Antibody Fv variants against a Bacillales rhodanese domain-containing protein

The target is a rhodanese domain-containing protein from Bacillales: MKTIKPVELSNRLQKNEEVFILDVRAEEKYNHYHIKEQYIHSVNIEKTHIFDENDMESISSLPKDKEIIITCTTGNSARKCAEILAEKEFNVTLLEGGITAWKDYKATK

The starting Fv, numbered sequentially along each chain: VH: QVQLVQSGAEVKKPGASVKVSCKASGYTFTKYQMHWVRQAPGQGLEWMGYIYARLDYIKYNEKFKGKATMTSDTSASTAYMELSSLRSDDTAVYYCARRGSSFNFYFAYWGQGTTVTVSS VL: DIVMTQSPSTLSASVGDRVTITCKASQSISKYLAWYQQKPGKAPKLLISDASTLQSGVPSRFSGSGSGTEFTLTISSLQPDDFATYFCQQKYISPVTFGQGTKLEIK

Here is the predicted structure of the unmutated complex.
């Protein structure tokens, strides 16, 4: 499975690269805070909709021909979601360490 | 080869409970959801829910919440479904089922079915 | 819940006939439909996934088509082994739902 570190994501954004992020946390957590920057298109689909292999509607808006960077709080749930989405032929990349690692990276810069 | 072998037929009185087992072989049990599907006599198929041991997650069809309890024993590669407070309309064949391999998300593998008969 | 409606409920046909069974969904399910065959006393057998993908080991006389709300299962030339009940199933929105079945009987 492909992964990306916070520094690598940051470098792509500094180059004005458009990035698609899927956040699999609960809607309440997403609304409180999520990765939000000029070149990011961000969507929230709570992980149980992805765990449910019988629910194609919830993921119907996800692009099949573009990279999807998947994140959660620490990366554990996002890893499981990424594995499921990859088997459904999505182009998925896991953000290593999730939102926590992103926040830590941004705090040192 | 993937095989799903279910426990034998059960005859129960109203108010009793029954626990149906589904022993899996030929694959890593925790890698796939185990679904339960029922078929009342002369009726179609009804999806009841699944247990996903890798994620420690269970999803019930709302119709069967409170009636069915799904569990598993990963060391025995066995899924269980318990039906409580049995009524005559719980009389049915109960199947366990698993998705296909690779990009096949439909029920390619089925247990042989367990007939549960509820009568006084 | 998505209601899956099959027609006809019962179909009488002879060996060699071409038969078509239809399945209508109460809303669009894209291509996310399967067909199953069930013989008396047996578990269902998956025939077709994603509306049109024939499963390994299923004879080529079986085919599926459709998308959105209307789907068909076709058997091009009936064989004795094909007399059974057929179910469609959507897998687009949880809960998974099945059609009520079509019983294919020998004429």
């Amino acid at each position: 499975m492909k992964t990306i570190k916070p520094v690598e994501l940051s470098n792509r954004l500094q180059k004005n690269e458009e990035v698609f992020i899927l956040d699999v946390r609960a809607e309440e957590k997403y609304n409180h805070y999520h990765i939000k920057e000029q070149y990011i298109h961000s969507v929230n689909i709570e992980k149980t909709h992805i765990f449910d292999e019988n629910d194609m509607e919830s993921i119907s808006s996800l692009p099949k021909d573009k990279e999807i960077i998947i994140t959660c709080t620490t990366g554990n749930s996002a890893r499981k979601c990424a594995e499921i989405l990859a088997e459904k032929e999505f182009n998925v990349t896991l953000l290593e360490g999730g939102i926590t690692a992103w926040k830590d990276y941004k705090a040192t810069k | 080869q993937v095989q799903l072998v279910q426990s034998g037929a059960e005859v129960k009185k109203p108010g009793a409970s029954v626990k149906v087992s589904c022993k899996a072989s030929g694959y890593t049990f925790t890698k796939y959801q185990m679904h339960w599907v029922r078929q009342a006599p002369g009726q179609g198929l009804e999806w009841m829910g699944y247990i996903y041991a890798r994620l420690d997650y269970i999803k019930y069809n709302e119709k069967f919440k409170g009636k069915a309890t799904m569990t598993s024993d990963t060391s025995a590669s066995t899924a269980y479904m318990e039906l409580s407070s049995l009524r005559s309309d719980d009389t049915a064949v109960y199947y366990c089922a698993r998705r296909g391999s690779s990009f096949n998300f439909y029920f390619a593998y089925w247990g042989q079915g367990t007939t549960v008969t509820v009568s006084s | 819940d998505i209601v899956m409606t099959q027609s006809p409920s019962t179909l009488s046909a002879s060996v060699g006939d071409r038969v078509t069974i239809t399945c209508k969904a109460s809303q669009s399910i894209s291509k996310y439909l399967a067909w199953y065959q069930q013989k008396p006393g047996k578990a269902p057998k998956l025939l077709i996934s994603d509306a049109s993908t024939l499963q390994s080991g299923v004879p080529s006389r079986f085919s599926g088509s459709g998308s959105g709300t209307e789907f068909t299962l076709t058997i091009s030339s009936l064989q004795p082994d094909d007399f059974a009940t057929y179910f469609c199933q959507q897998k687009y929105i949880s809960p998974v739902t099945f059609g009520q079945g079509t019983k294919l009987e020998i004429k």

All structures and binding outcomes here are computed predictions, not measurements.

The first mutant swaps light-chain Lys91→Arg in CDR-L3, where the lysine hydrogen-bonds to the backbone of target Glu53 and rests against Asn54. After the swap, the binder is predicted to bind tighter, and it becomes the running best. Arginine keeps both contacts, adds a hydrogen bond to target Asn54 and reaches Met56. Its broader head offers more hydrogen-bond donors, which may outweigh the nearby positive charge of target Lys88.

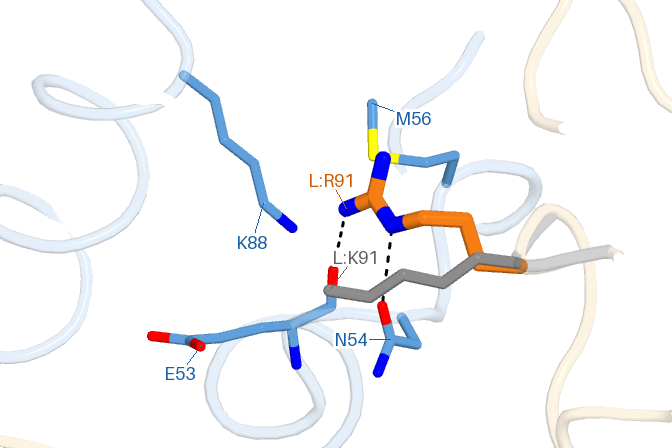
Light-chain Lys91→Arg, with the old side chain in gray, the new one in orange, and target Glu53, Asn54, Met56 and Lys88 in blue. Throughout, dashed lines are the polar contacts of just the one model drawn; the text goes by what most predictions agree on, which may be fewer bonds.

Heavy-chain Phe103→Met replaces a CDR-H3 ring lying against target Glu87 and Glu89. Carrying this swap, the modelled complex appears as stable as the running best, which stays unchanged. Methionine touches only Glu89, suggesting that the ring's contact with Glu87 is worth little.

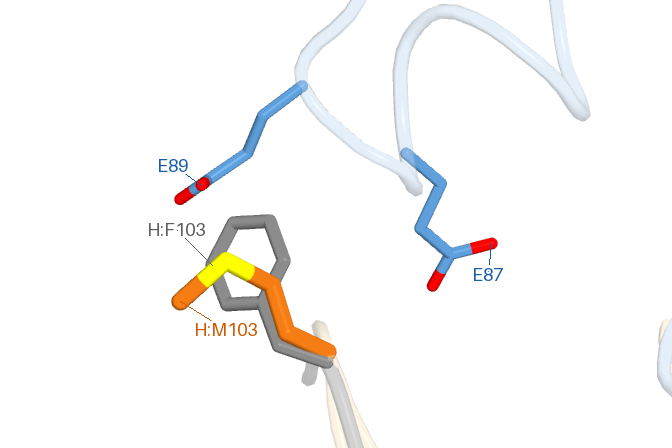
Heavy-chain Phe103→Met beside target Glu87 and Glu89.

Heavy-chain His35→Ser shortens a CDR-H1 residue that only grazes target Asn54. Predicted binding is on par with that of the running best, so histidine stays. Serine makes no steady contact with the target, and there was probably little to lose.

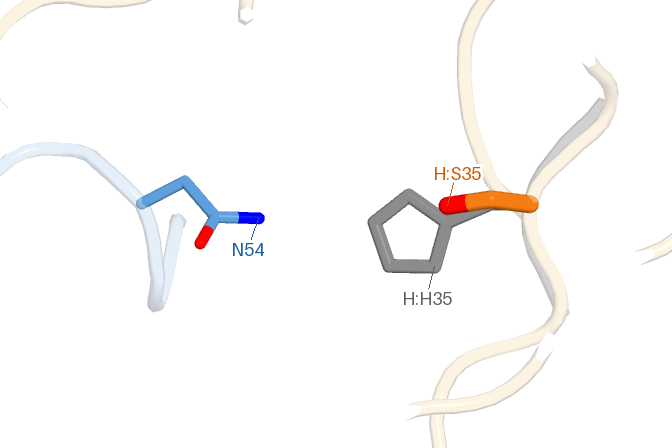
Heavy-chain His35→Ser beside target Asn54.

Heavy-chain Arg99→Asp reverses the charge of a CDR-H3 residue that forms salt bridges with target Glu53 and Glu87. This variant is predicted to be a far weaker binder and is dropped. It has no reliable docked position. The likely cause is an acid placed between two target acids, trading attraction for repulsion.

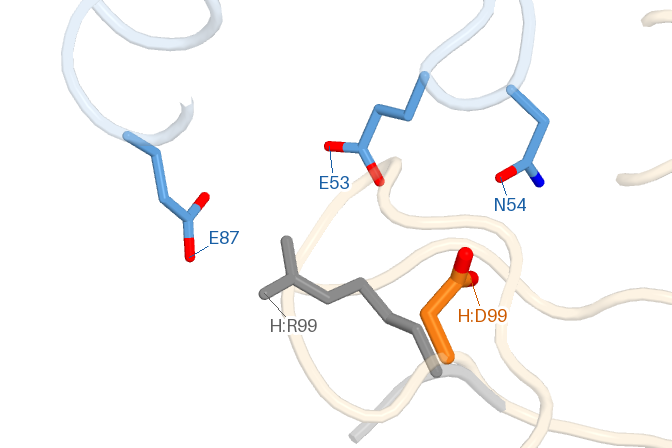
Heavy-chain Arg99→Asp laid onto the earlier design's pose, with target Glu53, Asn54 and Glu87.

Heavy-chain Arg54→Gln and Tyr57→Ile come together in CDR-H2. The arginine pairs with target Glu83, and the tyrosine lies against target Thr48 and Phe51. The mutant is expected to bind on par with the running best and is not kept. Glutamine hydrogen-bonds to target Lys80, as does heavy-chain Tyr52, while isoleucine retains only the Phe51 contact. The new bonds may offset the lost salt bridge and packing.

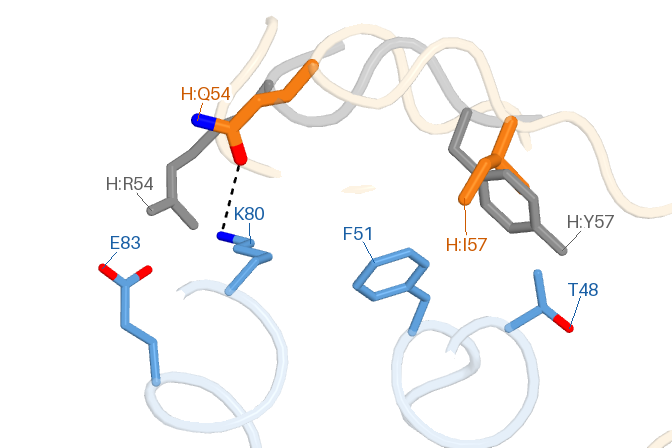
Heavy-chain Arg54→Gln and Tyr57→Ile with target Thr48, Phe51, Lys80 and Glu83.

The next mutant combines heavy-chain Phe105→Asn with light-chain Tyr92→Ile. The CDR-H3 phenylalanine sits against target Glu53, Glu87 and Lys88, and the CDR-L3 tyrosine holds target Met56 and Glu57 through packing and backbone hydrogen bonds. After these swaps, the binder is predicted to bind far more loosely, and both are dropped. Asparagine touches only Glu53, bonding to its backbone, while isoleucine keeps the backbone bonds but no longer packs against Met56. Losing two broad aromatic surfaces probably explains the result.

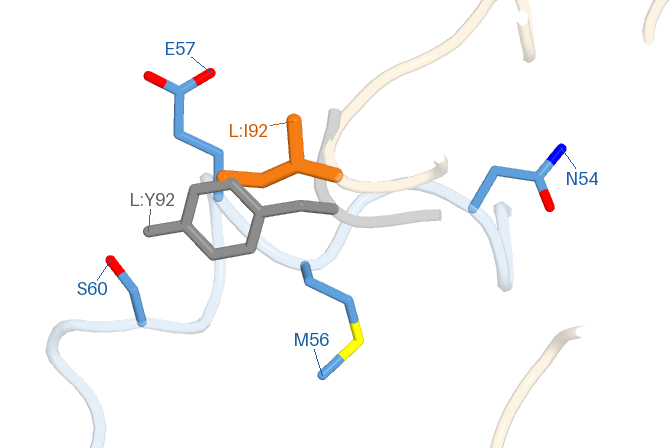
Light-chain Tyr92→Ile with target Asn54, Met56, Glu57 and Ser60.

Heavy-chain Arg99→Lys and Phe105→Arg replace the arginine bridging target Glu53 and Glu87 and the ring that covers those acids and Lys88. Carrying both, the modelled complex appears far less stable than the running best, and neither is kept. No dependable pose emerges, so contacts cannot apportion the loss. Simply offering these acids more positive charge seems insufficient.

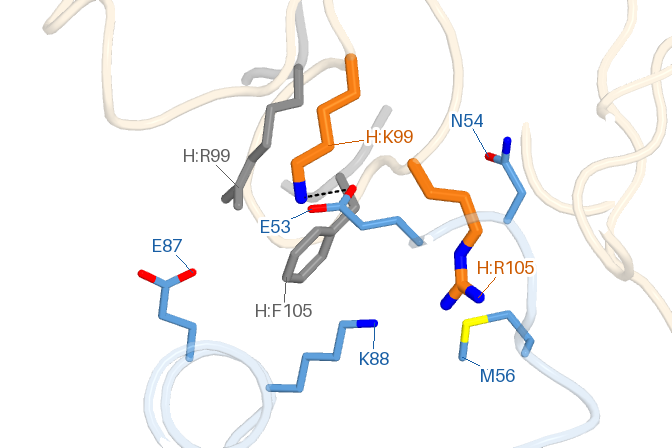
Heavy-chain Arg99→Lys and Phe105→Arg with target Glu53, Asn54, Met56, Glu87 and Lys88.

Heavy-chain Gln33→Met is paired with heavy-chain Phe103→Gly. The CDR-H1 glutamine hydrogen-bonds to the backbone of target Phe51 and touches Glu53, while the phenylalanine meets target Glu87 and Glu89. Predicted binding is on par with that of the running best, which stands. Methionine keeps the Glu53 contact but loses the hydrogen bond, and the glycine backbone gains one to Glu87. A loss and a gain may be cancelling.

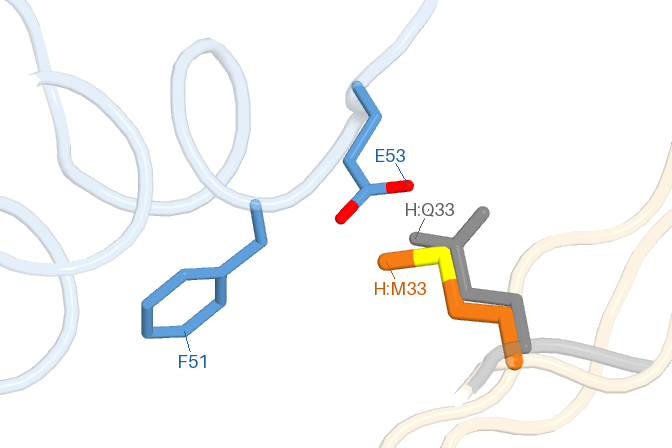
Heavy-chain Gln33→Met beside target Phe51 and Glu53.

Light-chain Tyr92→Ile now comes alone, replacing the residue that packs against target Met56 and Glu57 and pairs with their backbone. This variant is predicted to be a weaker binder and is dropped. Only the backbone bond to Met56 survives, so the ring may help seat this stretch of the loop. The loss is smaller than when heavy-chain Phe105→Asn accompanies it, implying that the asparagine has its own cost.

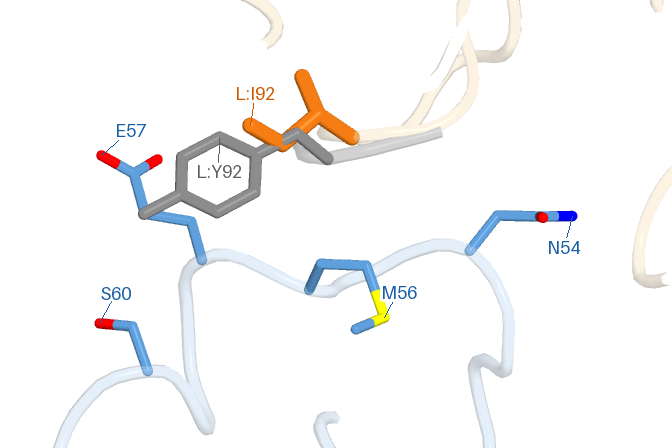
Light-chain Tyr92→Ile beside target Asn54, Met56, Glu57 and Ser60.

Heavy-chain Phe103→Gly also comes alone, removing the ring beside target Glu87 and Glu89. The mutant is expected to show stronger binding and becomes the running best. The glycine backbone hydrogen-bonds to Glu87, and heavy-chain Lys59 settles against target Asp52. Glycine's flexibility plausibly allows a backbone approach that is harder with phenylalanine or methionine. By comparison, heavy-chain Gln33→Met appears to have cancelled this gain in the earlier pair.

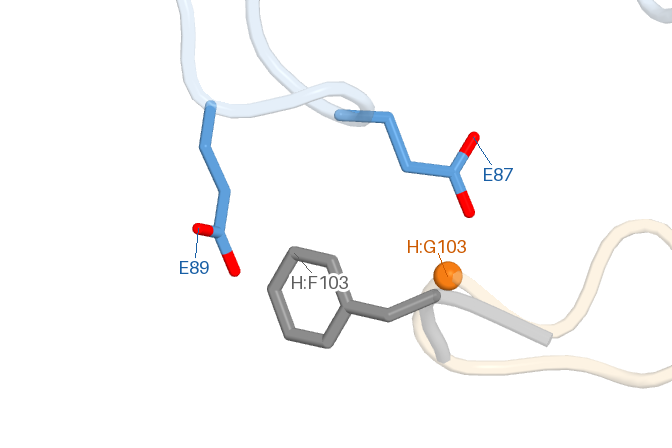
Heavy-chain Phe103→Gly beside target Glu87 and Glu89.

Heavy-chain Arg99→Phe puts a neutral ring in place of the charge bridging target Glu53 and Glu87. After the swap, the binder is predicted to bind far more loosely, so arginine stays. Phenylalanine only brushes target Glu53 and Asn54, and heavy-chain Tyr50, heavy-chain Gly103 and light-chain Arg91 each lose a hydrogen bond. Bulk apparently cannot replace salt bridges that may also position the surrounding loops.

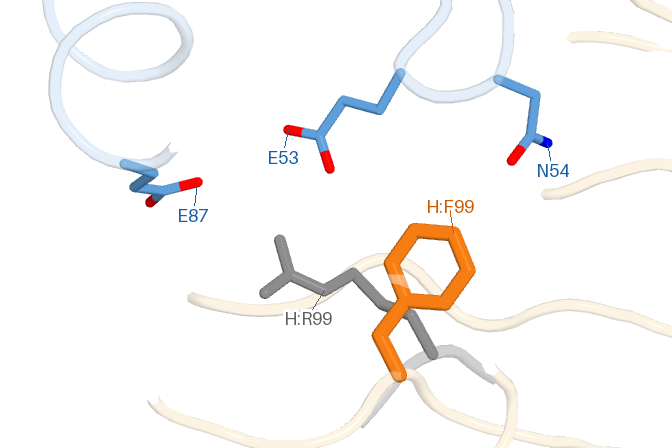
Heavy-chain Arg99→Phe with target Glu53, Asn54 and Glu87.

Heavy-chain Tyr50→Ile comes with light-chain Ile93→Arg. The CDR-H2 tyrosine rests on target Asp52 and bonds to its backbone, and the CDR-L3 isoleucine touches target Glu57. Carrying both swaps, the modelled complex appears more stable, making this the running best. Heavy-chain Ile50 scarcely reaches Asp52, while light-chain Arg93 keeps the Glu57 packing and adds a salt bridge. That charge pair is a plausible source of the gain, though neither swap is tested alone.

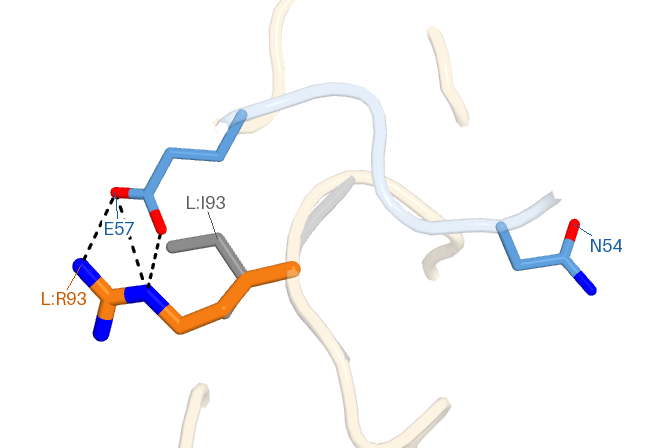
Light-chain Ile93→Arg beside target Asn54 and Glu57.

Heavy-chain Ile50→Arg and Tyr57→Phe change the isoleucine grazing target Asp52 and the tyrosine now lying across target Thr48, Phe51 and Asp52. Predicted binding is worse than that of the running best, and the pair is dropped. Arginine only skims Phe51 and Asp52, forming no salt bridge, and phenylalanine loses the Asp52 contact. An unpaired charge, the missing hydroxyl or both could be responsible.

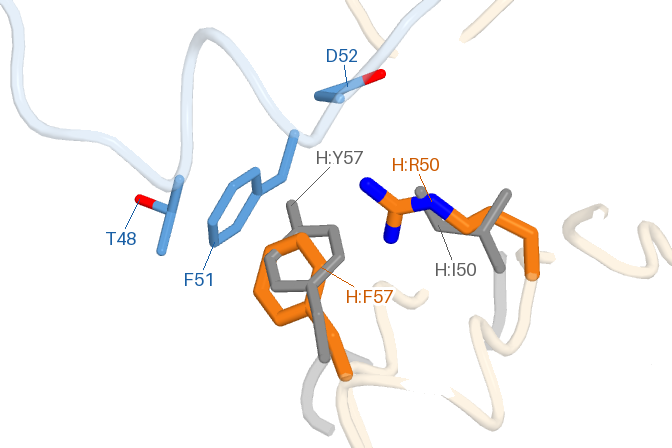
Heavy-chain Ile50→Arg and Tyr57→Phe with target Thr48, Phe51 and Asp52.

Heavy-chain Arg99→His and light-chain Arg91→Ser replace two arginines, the first bridging target Glu53 and Glu87 and the second engaging target Glu53, Asn54 and Met56. This variant is predicted to be a weaker binder and is not kept. Serine makes only glancing contact, but the new histidine hydrogen-bonds to Glu53 and Asn54, and heavy-chain His35 also bonds to Glu53. These polar contacts may explain why the loss is milder than with aspartate or phenylalanine at heavy-chain position 99.

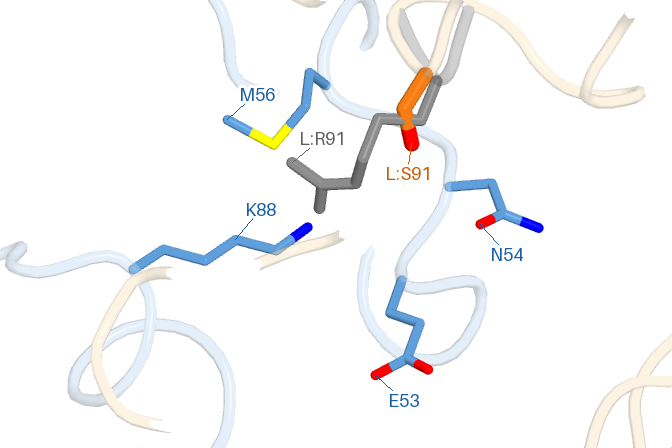
Light-chain Arg91→Ser with target Glu53, Asn54, Met56 and Lys88.

Heavy-chain Leu55→Trp is next combined with light-chain Arg91→Ser. The CDR-H2 leucine sits against target Phe51 and Lys80, and the arginine spans target Glu53, Asn54 and Met56. The mutant is expected to show weaker binding and is dropped. Tryptophan finds no partners beyond leucine's, serine holds only Asn54, and heavy-chain Arg99 loses its salt bridge to Glu53. Both serine mutants fare worse, which points to the lost reach of arginine without isolating it.

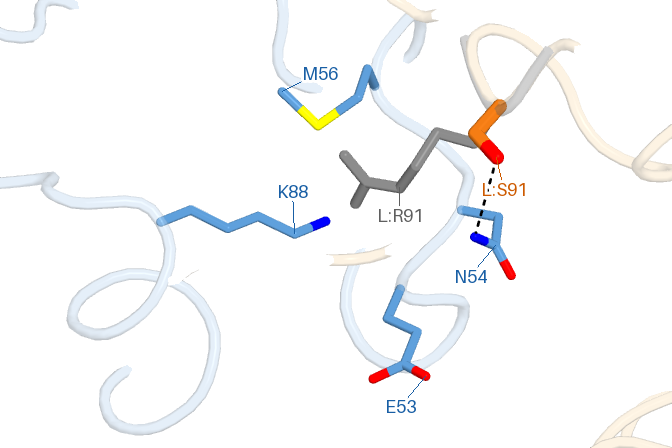
Light-chain Arg91→Ser beside target Glu53, Asn54, Met56 and Lys88.

Heavy-chain Phe105→Tyr and light-chain Ser94→Asp alter the ring on target Glu53, Glu87 and Lys88 and a CDR-L3 serine that hydrogen-bonds to target Asp52. After these swaps, the binder is predicted to bind more loosely, and neither is kept. Tyrosine loses the Glu87 contact, aspartate sits close to Asp52, and heavy-chain Lys59 and Arg99 each lose a salt bridge. Repulsion between the aspartates is a likely contributor, though the added hydroxyl may also matter.

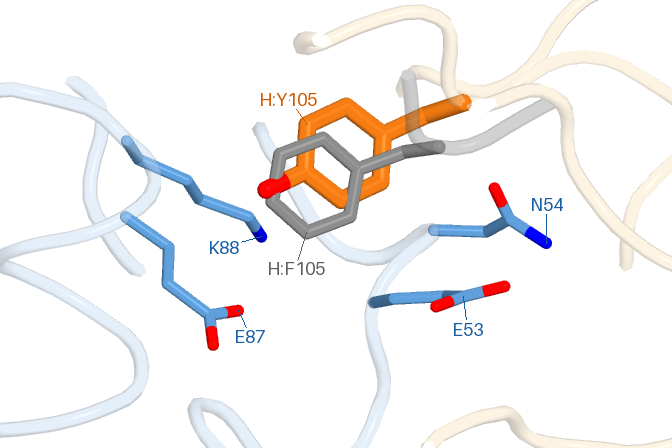
Heavy-chain Phe105→Tyr with target Glu53, Asn54, Glu87 and Lys88.

Heavy-chain Tyr57→Ile and Phe105→Glu remove one ring from target Thr48, Phe51 and Asp52 and another from target Glu53, Glu87 and Lys88. Carrying both, the modelled complex appears far less stable than the running best, which stands. Isoleucine touches only Phe51. Glutamate pairs with Lys88 but lies near Glu53, and heavy-chain Arg99 loses its bridge to Glu87. Since the isoleucine is tolerated in an earlier pair, suspicion falls mainly on the new acid.

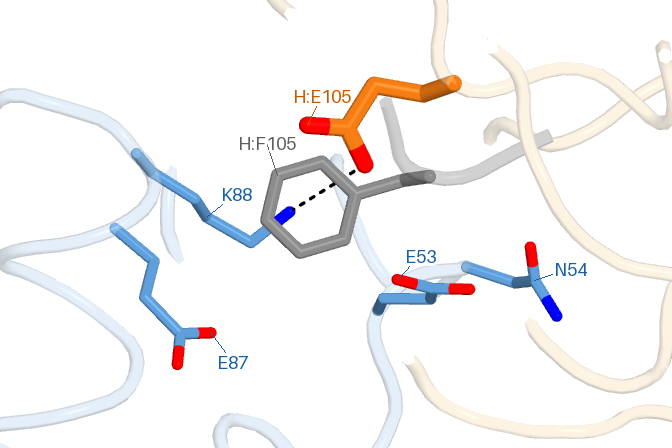
Heavy-chain Phe105→Glu with target Glu53, Asn54, Glu87 and Lys88.

Heavy-chain Ile50→Leu and light-chain Gln27→Ala, in CDR-L1, change residues that only graze target Asp52 and Glu57, respectively. Predicted binding is better than that of the running best, and both swaps are kept. Leucine still hardly meets Asp52, alanine has no steady contact, and heavy-chain Tyr52 gains a hydrogen bond to target Glu53. The swapped residues' own contacts do not explain the gain.

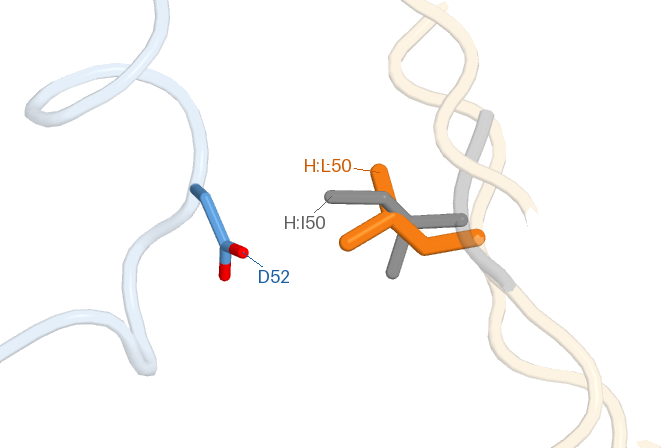
Heavy-chain Ile50→Leu beside target Asp52.

This mutant is the overall best, with a confidently modelled interface and far better predicted binding than the start. It carries heavy-chain Tyr50→Leu and Phe103→Gly and light-chain Gln27→Ala, Lys91→Arg and Ile93→Arg: VH: QVQLVQSGAEVKKPGASVKVSCKASGYTFTKYQMHWVRQAPGQGLEWMGLIYARLDYIKYNEKFKGKATMTSDTSASTAYMELSSLRSDDTAVYYCARRGSSGNFYFAYWGQGTTVTVSS VL: DIVMTQSPSTLSASVGDRVTITCKASASISKYLAWYQQKPGKAPKLLISDASTLQSGVPSRFSGSGSGTEFTLTISSLQPDDFATYFCQQRYRSPVTFGQGTKLEIK

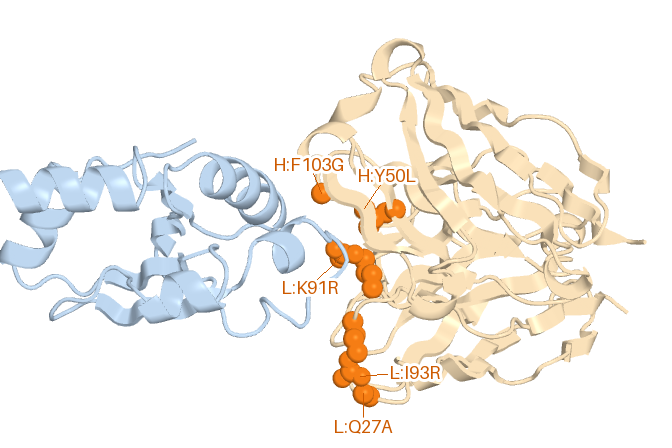
The whole final complex, with the target in pale blue, the binder in pale orange and the side chains that differ from the start as orange spheres.

Against this acidic site, the predictions favor positive side chains placed where they reach a partner. Heavy-chain Arg99, between target Glu53 and Glu87, is the clearest case, since every mutant replacing it fares worse. Arginine also suits light-chain position 91, facing target Glu53, Asn54 and Met56, and probably light-chain position 93, facing target Glu57. Heavy-chain Lys59 and light-chain Ser94 give target Asp52 a countercharge and a small hydrogen-bond donor.

The predictions also favor aromatic packing from heavy-chain Phe105 and light-chain Tyr92, a hydrogen-bonding glutamine at heavy-chain position 33, and glycine at heavy-chain position 103. Heavy-chain position 50 accommodates an aliphatic residue, while heavy-chain positions 35, 54 and 57 tolerate some change. The predictions disfavor acids facing the target's acids, trading the key rings or arginines for shorter side chains, and adding positive charge where it finds no salt bridge.